# Reshaping a nanobody against an Alicyclobacillus ligase

The target was UDP-N-acetylmuramoylalanine--D-glutamate ligase from Alicyclobacillus, possibly a single domain of it.

Target sequence: MYGGFILLEVCDANPAATSELYGLENEYPGLSVMENSCMSECELCAARPYVFLNGELLAASPVEDLMLLIRSRLNQLFADDTETSM

Starting nanobody, numbered sequentially along the chain: QVQLQESGGGLVQAGGSLRLSCAASERSSSLLEWGWFRQAPGREREFLAQIVWFAGLTYYAESVKDRTTISRDNAKNTVYLEMNNLNADDTGIYFCAAARYVLLGGDEEFDYWGQGTQVTVSS

All structures and binding outcomes below were predicted by a model, not measured.

## CDR1 and target Glu56

The first trial combined p.Leu32Val and p.Gly106Leu. Binder Leu32 rested against target Glu56, while Gly106 in CDR3 grazed target Arg48. The pair made for a worse predicted binder. The model could not place it reliably, and either swap could have been responsible.

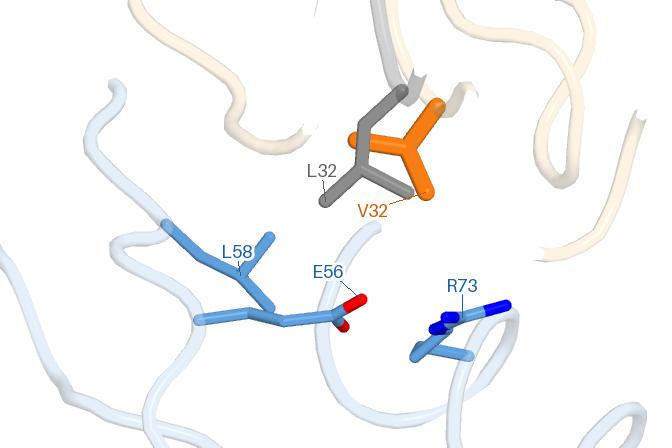
The p.Leu32Val swap near target Glu56, Leu58 and Arg73, with the old side chain gray, the new one orange and target residues blue. Each close-up shows one of several predicted models, with close polar atoms joined by dashes; the text follows the consensus of the predictions, so the two can differ.

Next, p.Leu32Asn alone changed the residue facing target Glu56. By the model's reckoning, this variant bound more weakly than the parent sequence, meaning the best design so far. Its position was uncertain. Asparagine is near leucine in size but polar, so the contact may have depended on nonpolar surface.

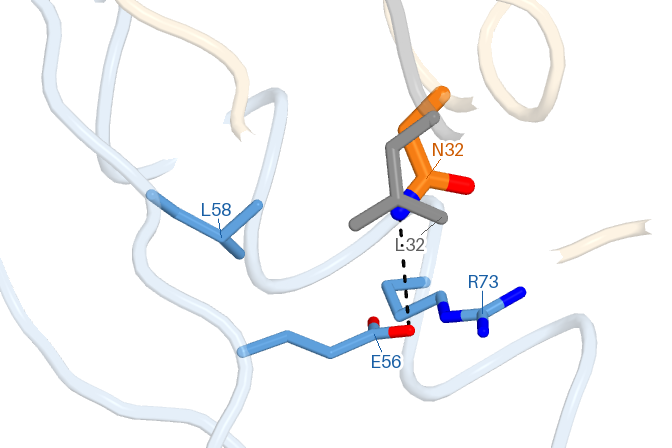
The p.Leu32Asn swap near target Glu56, Leu58 and Arg73.

The swaps p.Leu32Phe and p.Val52Asp altered that same contact and the one between CDR2's Val52 and Leu69 of the target helix. Predicted engagement waned sharply, and no dependable arrangement emerged. A charge against leucine was plausibly costly, though the bulkier ring could also have contributed.

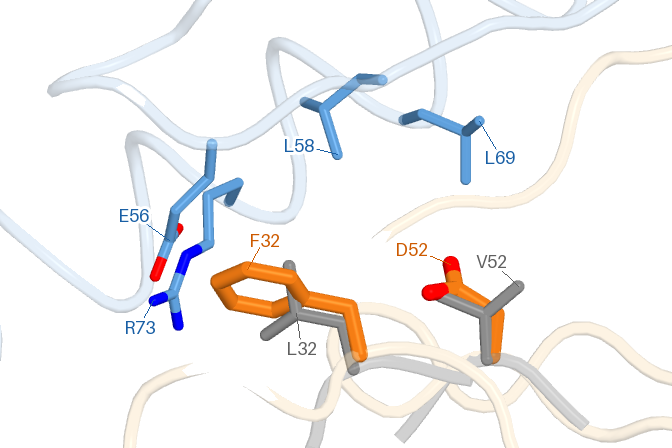
The p.Leu32Phe and p.Val52Asp swaps laid onto the earlier pose, with target Glu56, Leu58, Leu69 and Arg73.

Another trial joined p.Leu32Arg to p.Leu104Tyr. Binder Leu32 met target Glu56, while Leu104 hydrogen-bonded backbone to backbone with target Ala59 and lay against Ala60 and Leu69. The result was a far worse predicted binder with no settled placement. Any attraction between arginine and glutamate was apparently insufficient, and the tyrosine may have crowded its site.

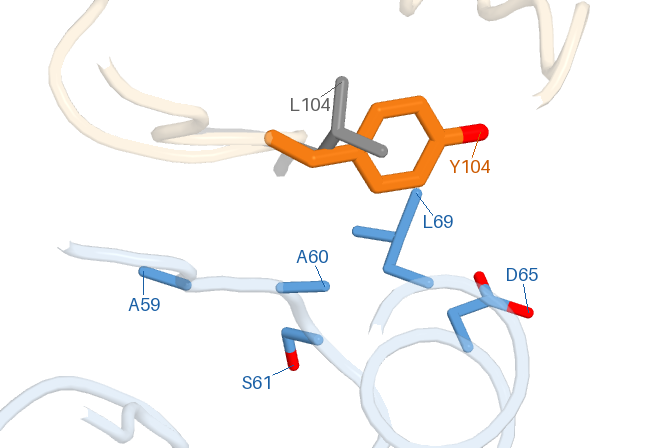
The p.Leu104Tyr swap near target Ala59, Ala60, Ser61, Asp65 and Leu69.

## CDR2 and the target helix

The swap p.Phe54Ile replaced a binder ring spanning target Leu69, Ser72 and Arg73. The model rated this variant much weaker than the parent sequence and could not dock it convincingly. Isoleucine is also hydrophobic, which suggested that the ring's broad, flat shape mattered.

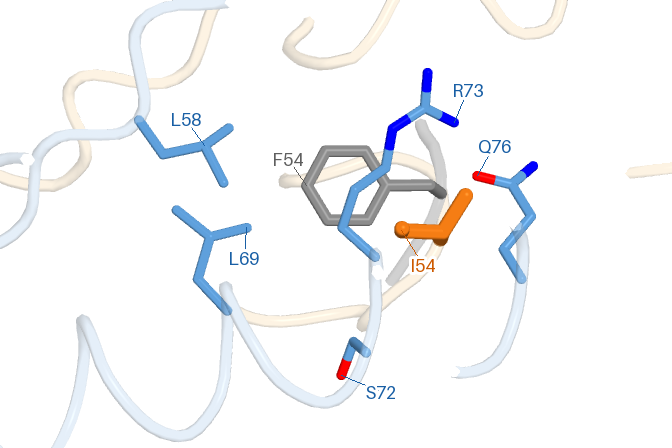
The p.Phe54Ile swap near target Leu58, Leu69, Ser72, Arg73 and Gln76.

Then came p.Ala55Asp with p.Leu57Ile. Binder Ala55 brushed target Ser72, and binder Leu57 leaned on target Leu68 and Leu69. Modelled engagement declined, leaving the geometry unresolved. The added charge or isoleucine's branch near the backbone may have fitted the helix poorly.

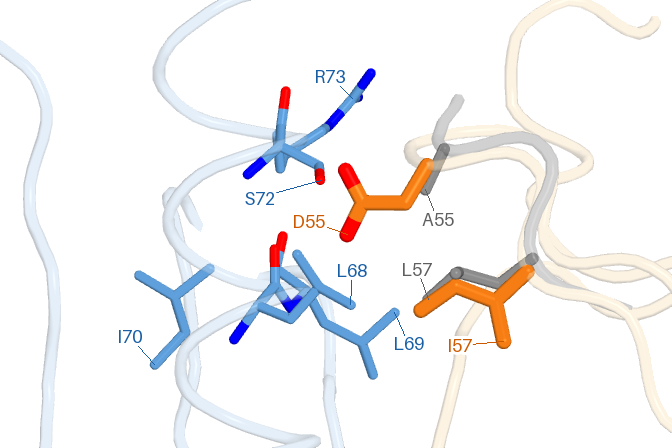
The p.Leu57Ile and p.Ala55Asp swaps laid onto the earlier pose, with target Leu68, Leu69, Ile70, Ser72 and Arg73.

The pairing of p.Leu32Val and p.Leu57Phe changed the binder's contacts with target Glu56 and with Leu68 and Leu69, respectively. It made for a poorer predicted binder whose placement was doubtful. The valine had featured in an earlier setback, so the ring could not be blamed alone.

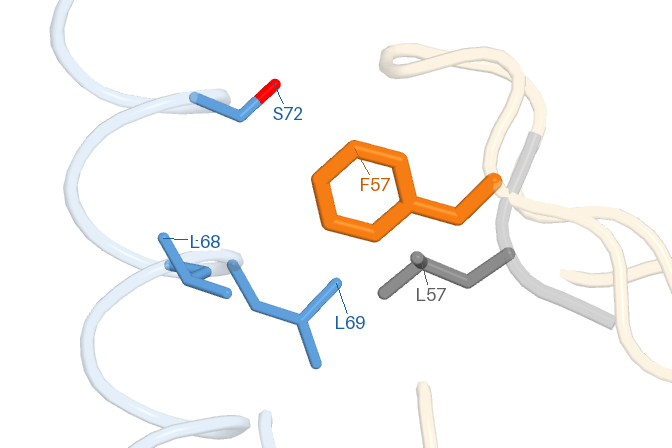
The p.Leu57Phe swap near target Leu68, Leu69 and Ser72.

## Where the target strand meets the helix

The next swap was p.Val102Met. In CDR3, Val102 formed backbone hydrogen bonds with target Leu57 and Ala59 and nestled against Leu58 and Leu69. Computed binding was far weaker than for the parent sequence, with no trustworthy complex. Valine is compact and favors strand geometry, so longer methionine probably disturbed this pairing.

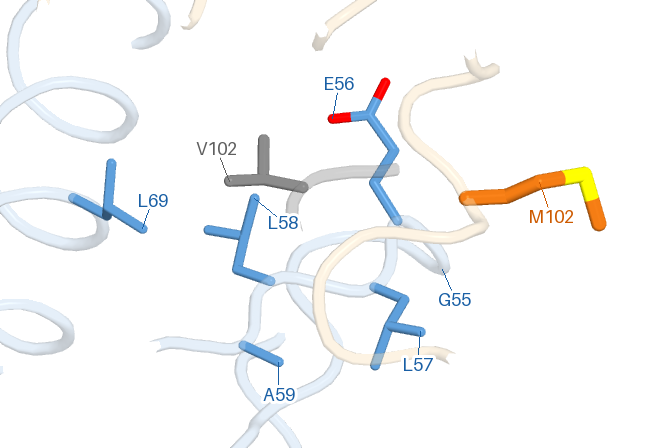
The p.Val102Met swap laid onto the earlier pose, with target Gly55, Glu56, Leu57, Leu58, Ala59 and Leu69.

One trial brought together p.Phe54Gly, p.Ala55Val and p.Leu104Val. Binder Phe54 covered the target helix, Ala55 skimmed target Ser72, and Leu104 met target Ala59, Ala60 and Leu69. Predicted engagement fell steeply, and the nanobody found no clear seat. Losing the ring was a likely contributor, though not separable from the other swaps.

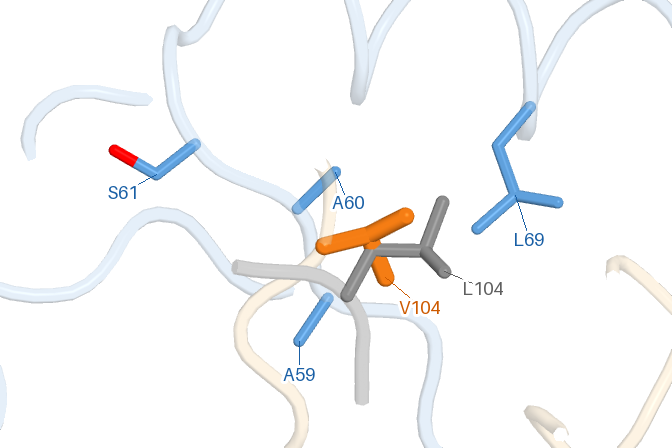
The p.Leu104Val swap near target Ala59, Ala60, Ser61 and Leu69.

The swaps p.Phe54Leu and p.Tyr101Phe changed the binder residues lying on the helix and on target Leu57, respectively. They made for a much worse predicted binder that could not be positioned with confidence. Tyr101 lost only a hydroxyl, making the missing ring at 54 the likelier cause.

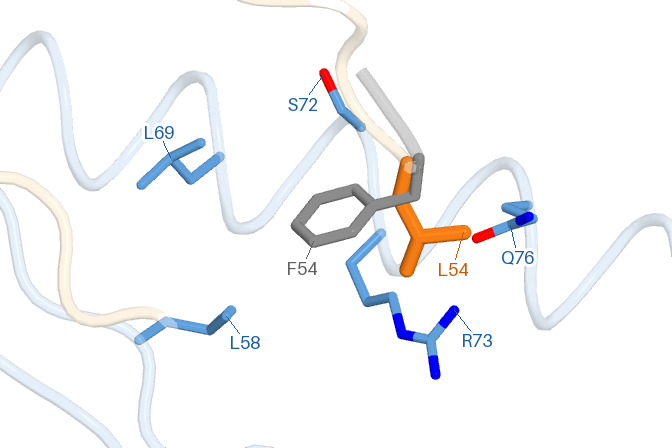
The p.Phe54Leu swap laid onto the earlier pose, with target Leu58, Leu69, Ser72, Arg73 and Gln76.

With p.Leu57Met, the binder's contact to target Leu68 and Leu69 was changed on its own. The model judged this variant a stronger binder, and it became the parent sequence. Met57 kept target Leu69 and reached Asp65 instead of Leu68, while binder Leu104 lost touch with Leu69. A flexible, unbranched chain perhaps followed the helix surface better.

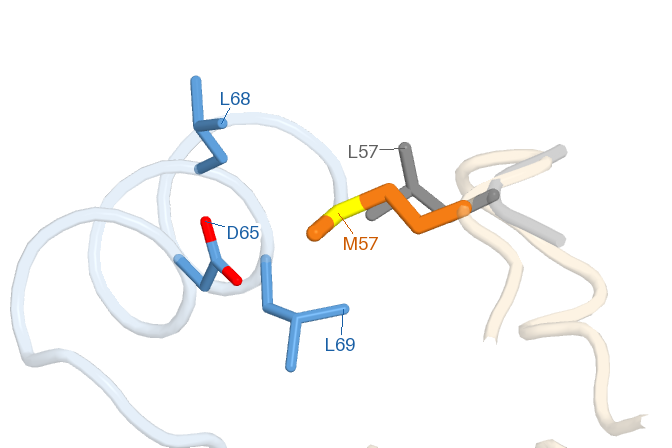
The p.Leu57Met swap near target Asp65, Leu68 and Leu69.

Next came p.Phe54Glu with p.Val102Leu. Binder Phe54 now touched target Leu58 as well as the helix, and Val102 still paired with the strand. Modelled engagement dropped heavily, without a credible pose. Each position had already proved sensitive to a lone swap, so both the charge and the extra length may have hurt.

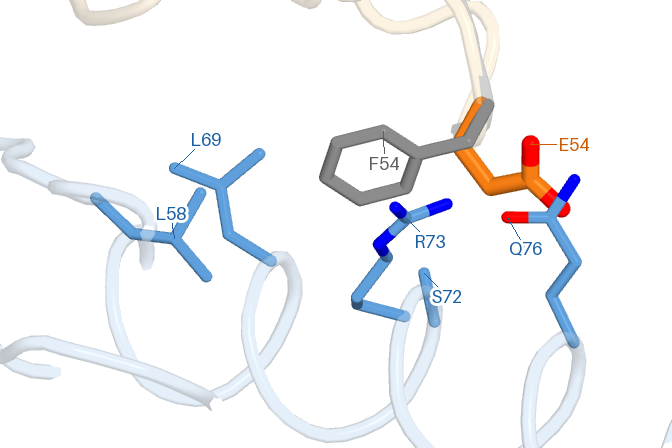
The p.Phe54Glu swap laid onto the earlier pose, with target Leu58, Leu69, Ser72, Arg73 and Gln76.

The swaps p.Tyr101Arg and p.Leu103Ile replaced binder residues that rested on target Leu57. Together they made for a better predicted binder and were carried forward. Arg101 kept that contact, presumably through its hydrocarbon stem, while Ile103 met target Ala59. Isoleucine's preference for strands might have helped, but neither swap was tested alone.

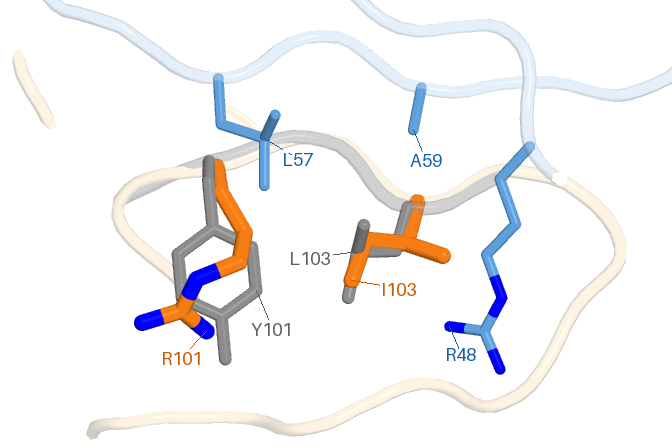
The p.Leu103Ile and p.Tyr101Arg swaps near target Arg48, Leu57 and Ala59.

## The loops from rim to center

In CDR1, p.Ser28Thr changed a residue with no lasting target contact. By the model's reckoning, the variant bound about as well as the parent sequence, which was retained. Threonine also stayed clear of the target, so its extra methyl group probably had little to act on.

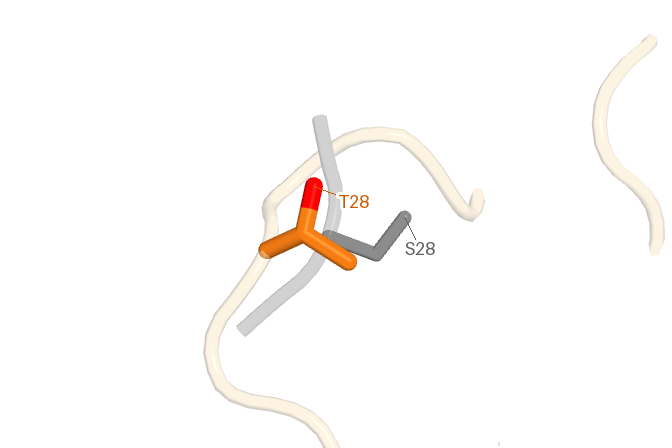
The p.Ser28Thr swap, with no target residue close enough to draw.

The swap p.Val102Arg returned to the binder valine tucked against target Leu58 and Leu69. Predicted engagement weakened greatly, and the binding geometry became uncertain. As with methionine, length was a likely problem, here compounded by a charge among leucines.

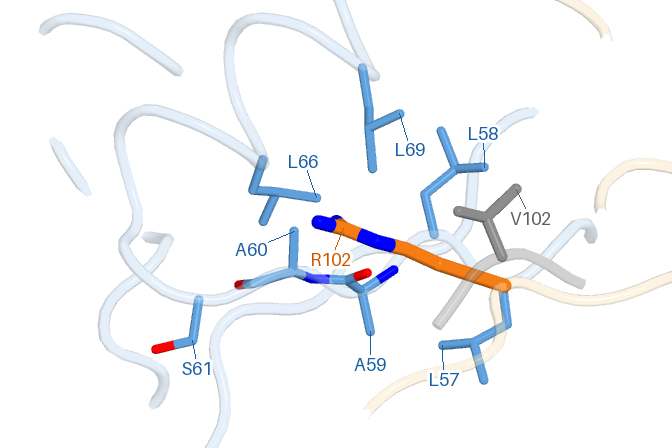
The p.Val102Arg swap laid onto the earlier pose, with target Leu57, Leu58, Ala59, Ala60, Ser61, Leu66 and Leu69.

Another trial combined p.Glu33Gln, p.Gly106Pro and p.Glu108Ala, at binder positions that had no consistent target contact in the parent sequence. They made for a better predicted binder, and all were kept. The new residues likewise made no steady contact, although binder Leu104 regained packing against target Ala60. The contacts explained little, but proline may have stiffened CDR3, or shedding negative charge may have suited this acidic target.

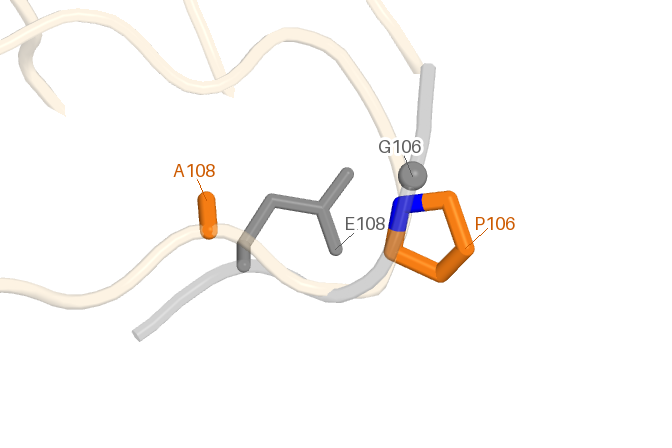
The p.Gly106Pro and p.Glu108Ala swaps, with no target residue close enough to draw.

The swaps p.Met57Ala and p.Ile103Phe changed binder Met57, which lay on target Asp65 and Leu69, and Ile103, now modelled against target Leu57. The model ranked this variant a far weaker binder than the parent sequence. Ala57 only grazed target Leu69, Phe103 met target Arg48 and Ala59, and binder Val102 lost Leu69. Reduced coverage of the helix or a ring displacing CDR3 could have explained the decline.

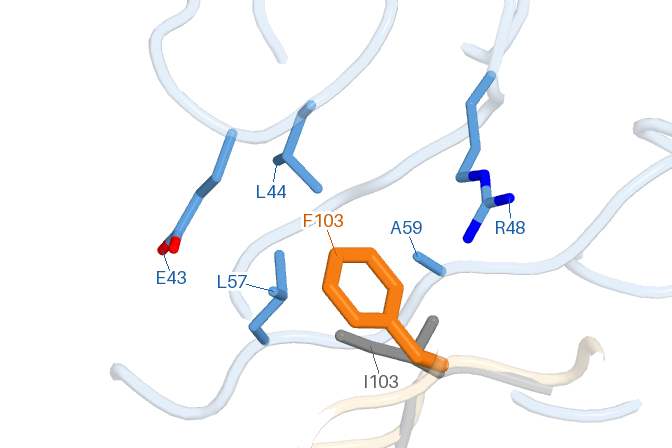
The p.Ile103Phe swap near target Glu43, Leu44, Arg48, Leu57 and Ala59.

## The assembled interface

The best design carried p.Glu33Gln, p.Leu57Met, p.Tyr101Arg, p.Leu103Ile, p.Gly106Pro and p.Glu108Ala. It was predicted to bind far better than the starting nanobody, with moderate confidence in the interface.

Final sequence: QVQLQESGGGLVQAGGSLRLSCAASERSSSLLQWGWFRQAPGREREFLAQIVWFAGMTYYAESVKDRTTISRDNAKNTVYLEMNNLNADDTGIYFCAAARRVILGPDAEFDYWGQGTQVTVSS

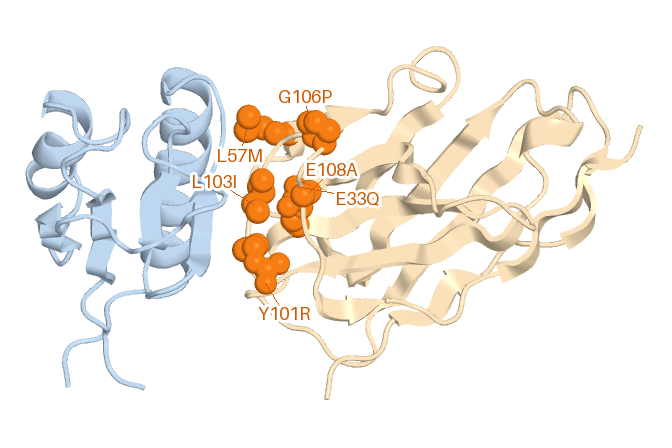
The final complex, with the target pale blue, the binder pale orange and side chains that differ from the start as orange spheres.

On the target strand, the predictions favored a CDR3 paired through the backbones of Val102 and Leu104, with compact valine at 102. Binder Arg101 and Ile103 offered hydrocarbon surface to target Leu57, and Leu104 covered target Ala60. On the helix, they favored nonpolar packing around target Leu69: small Val52, aromatic Phe54 and flexible Met57, alongside Val102.

At the rim, they favored keeping binder Leu32 against target Glu56. Proline at 106 and neutral residues at 33 and 108 were supported only as a group. The final model also showed a hydrogen bond from binder Ser29's backbone to target Arg73 and a salt bridge from binder Asp107 to target Arg48, neither tested by a swap.

The predictions argued most directly against losing the ring at binder position 54, lengthening 102 or putting polar asparagine at 32. Combined swaps also cautioned against a charge at 52, a very short side chain at 57 and bulky rings at 103 or 104.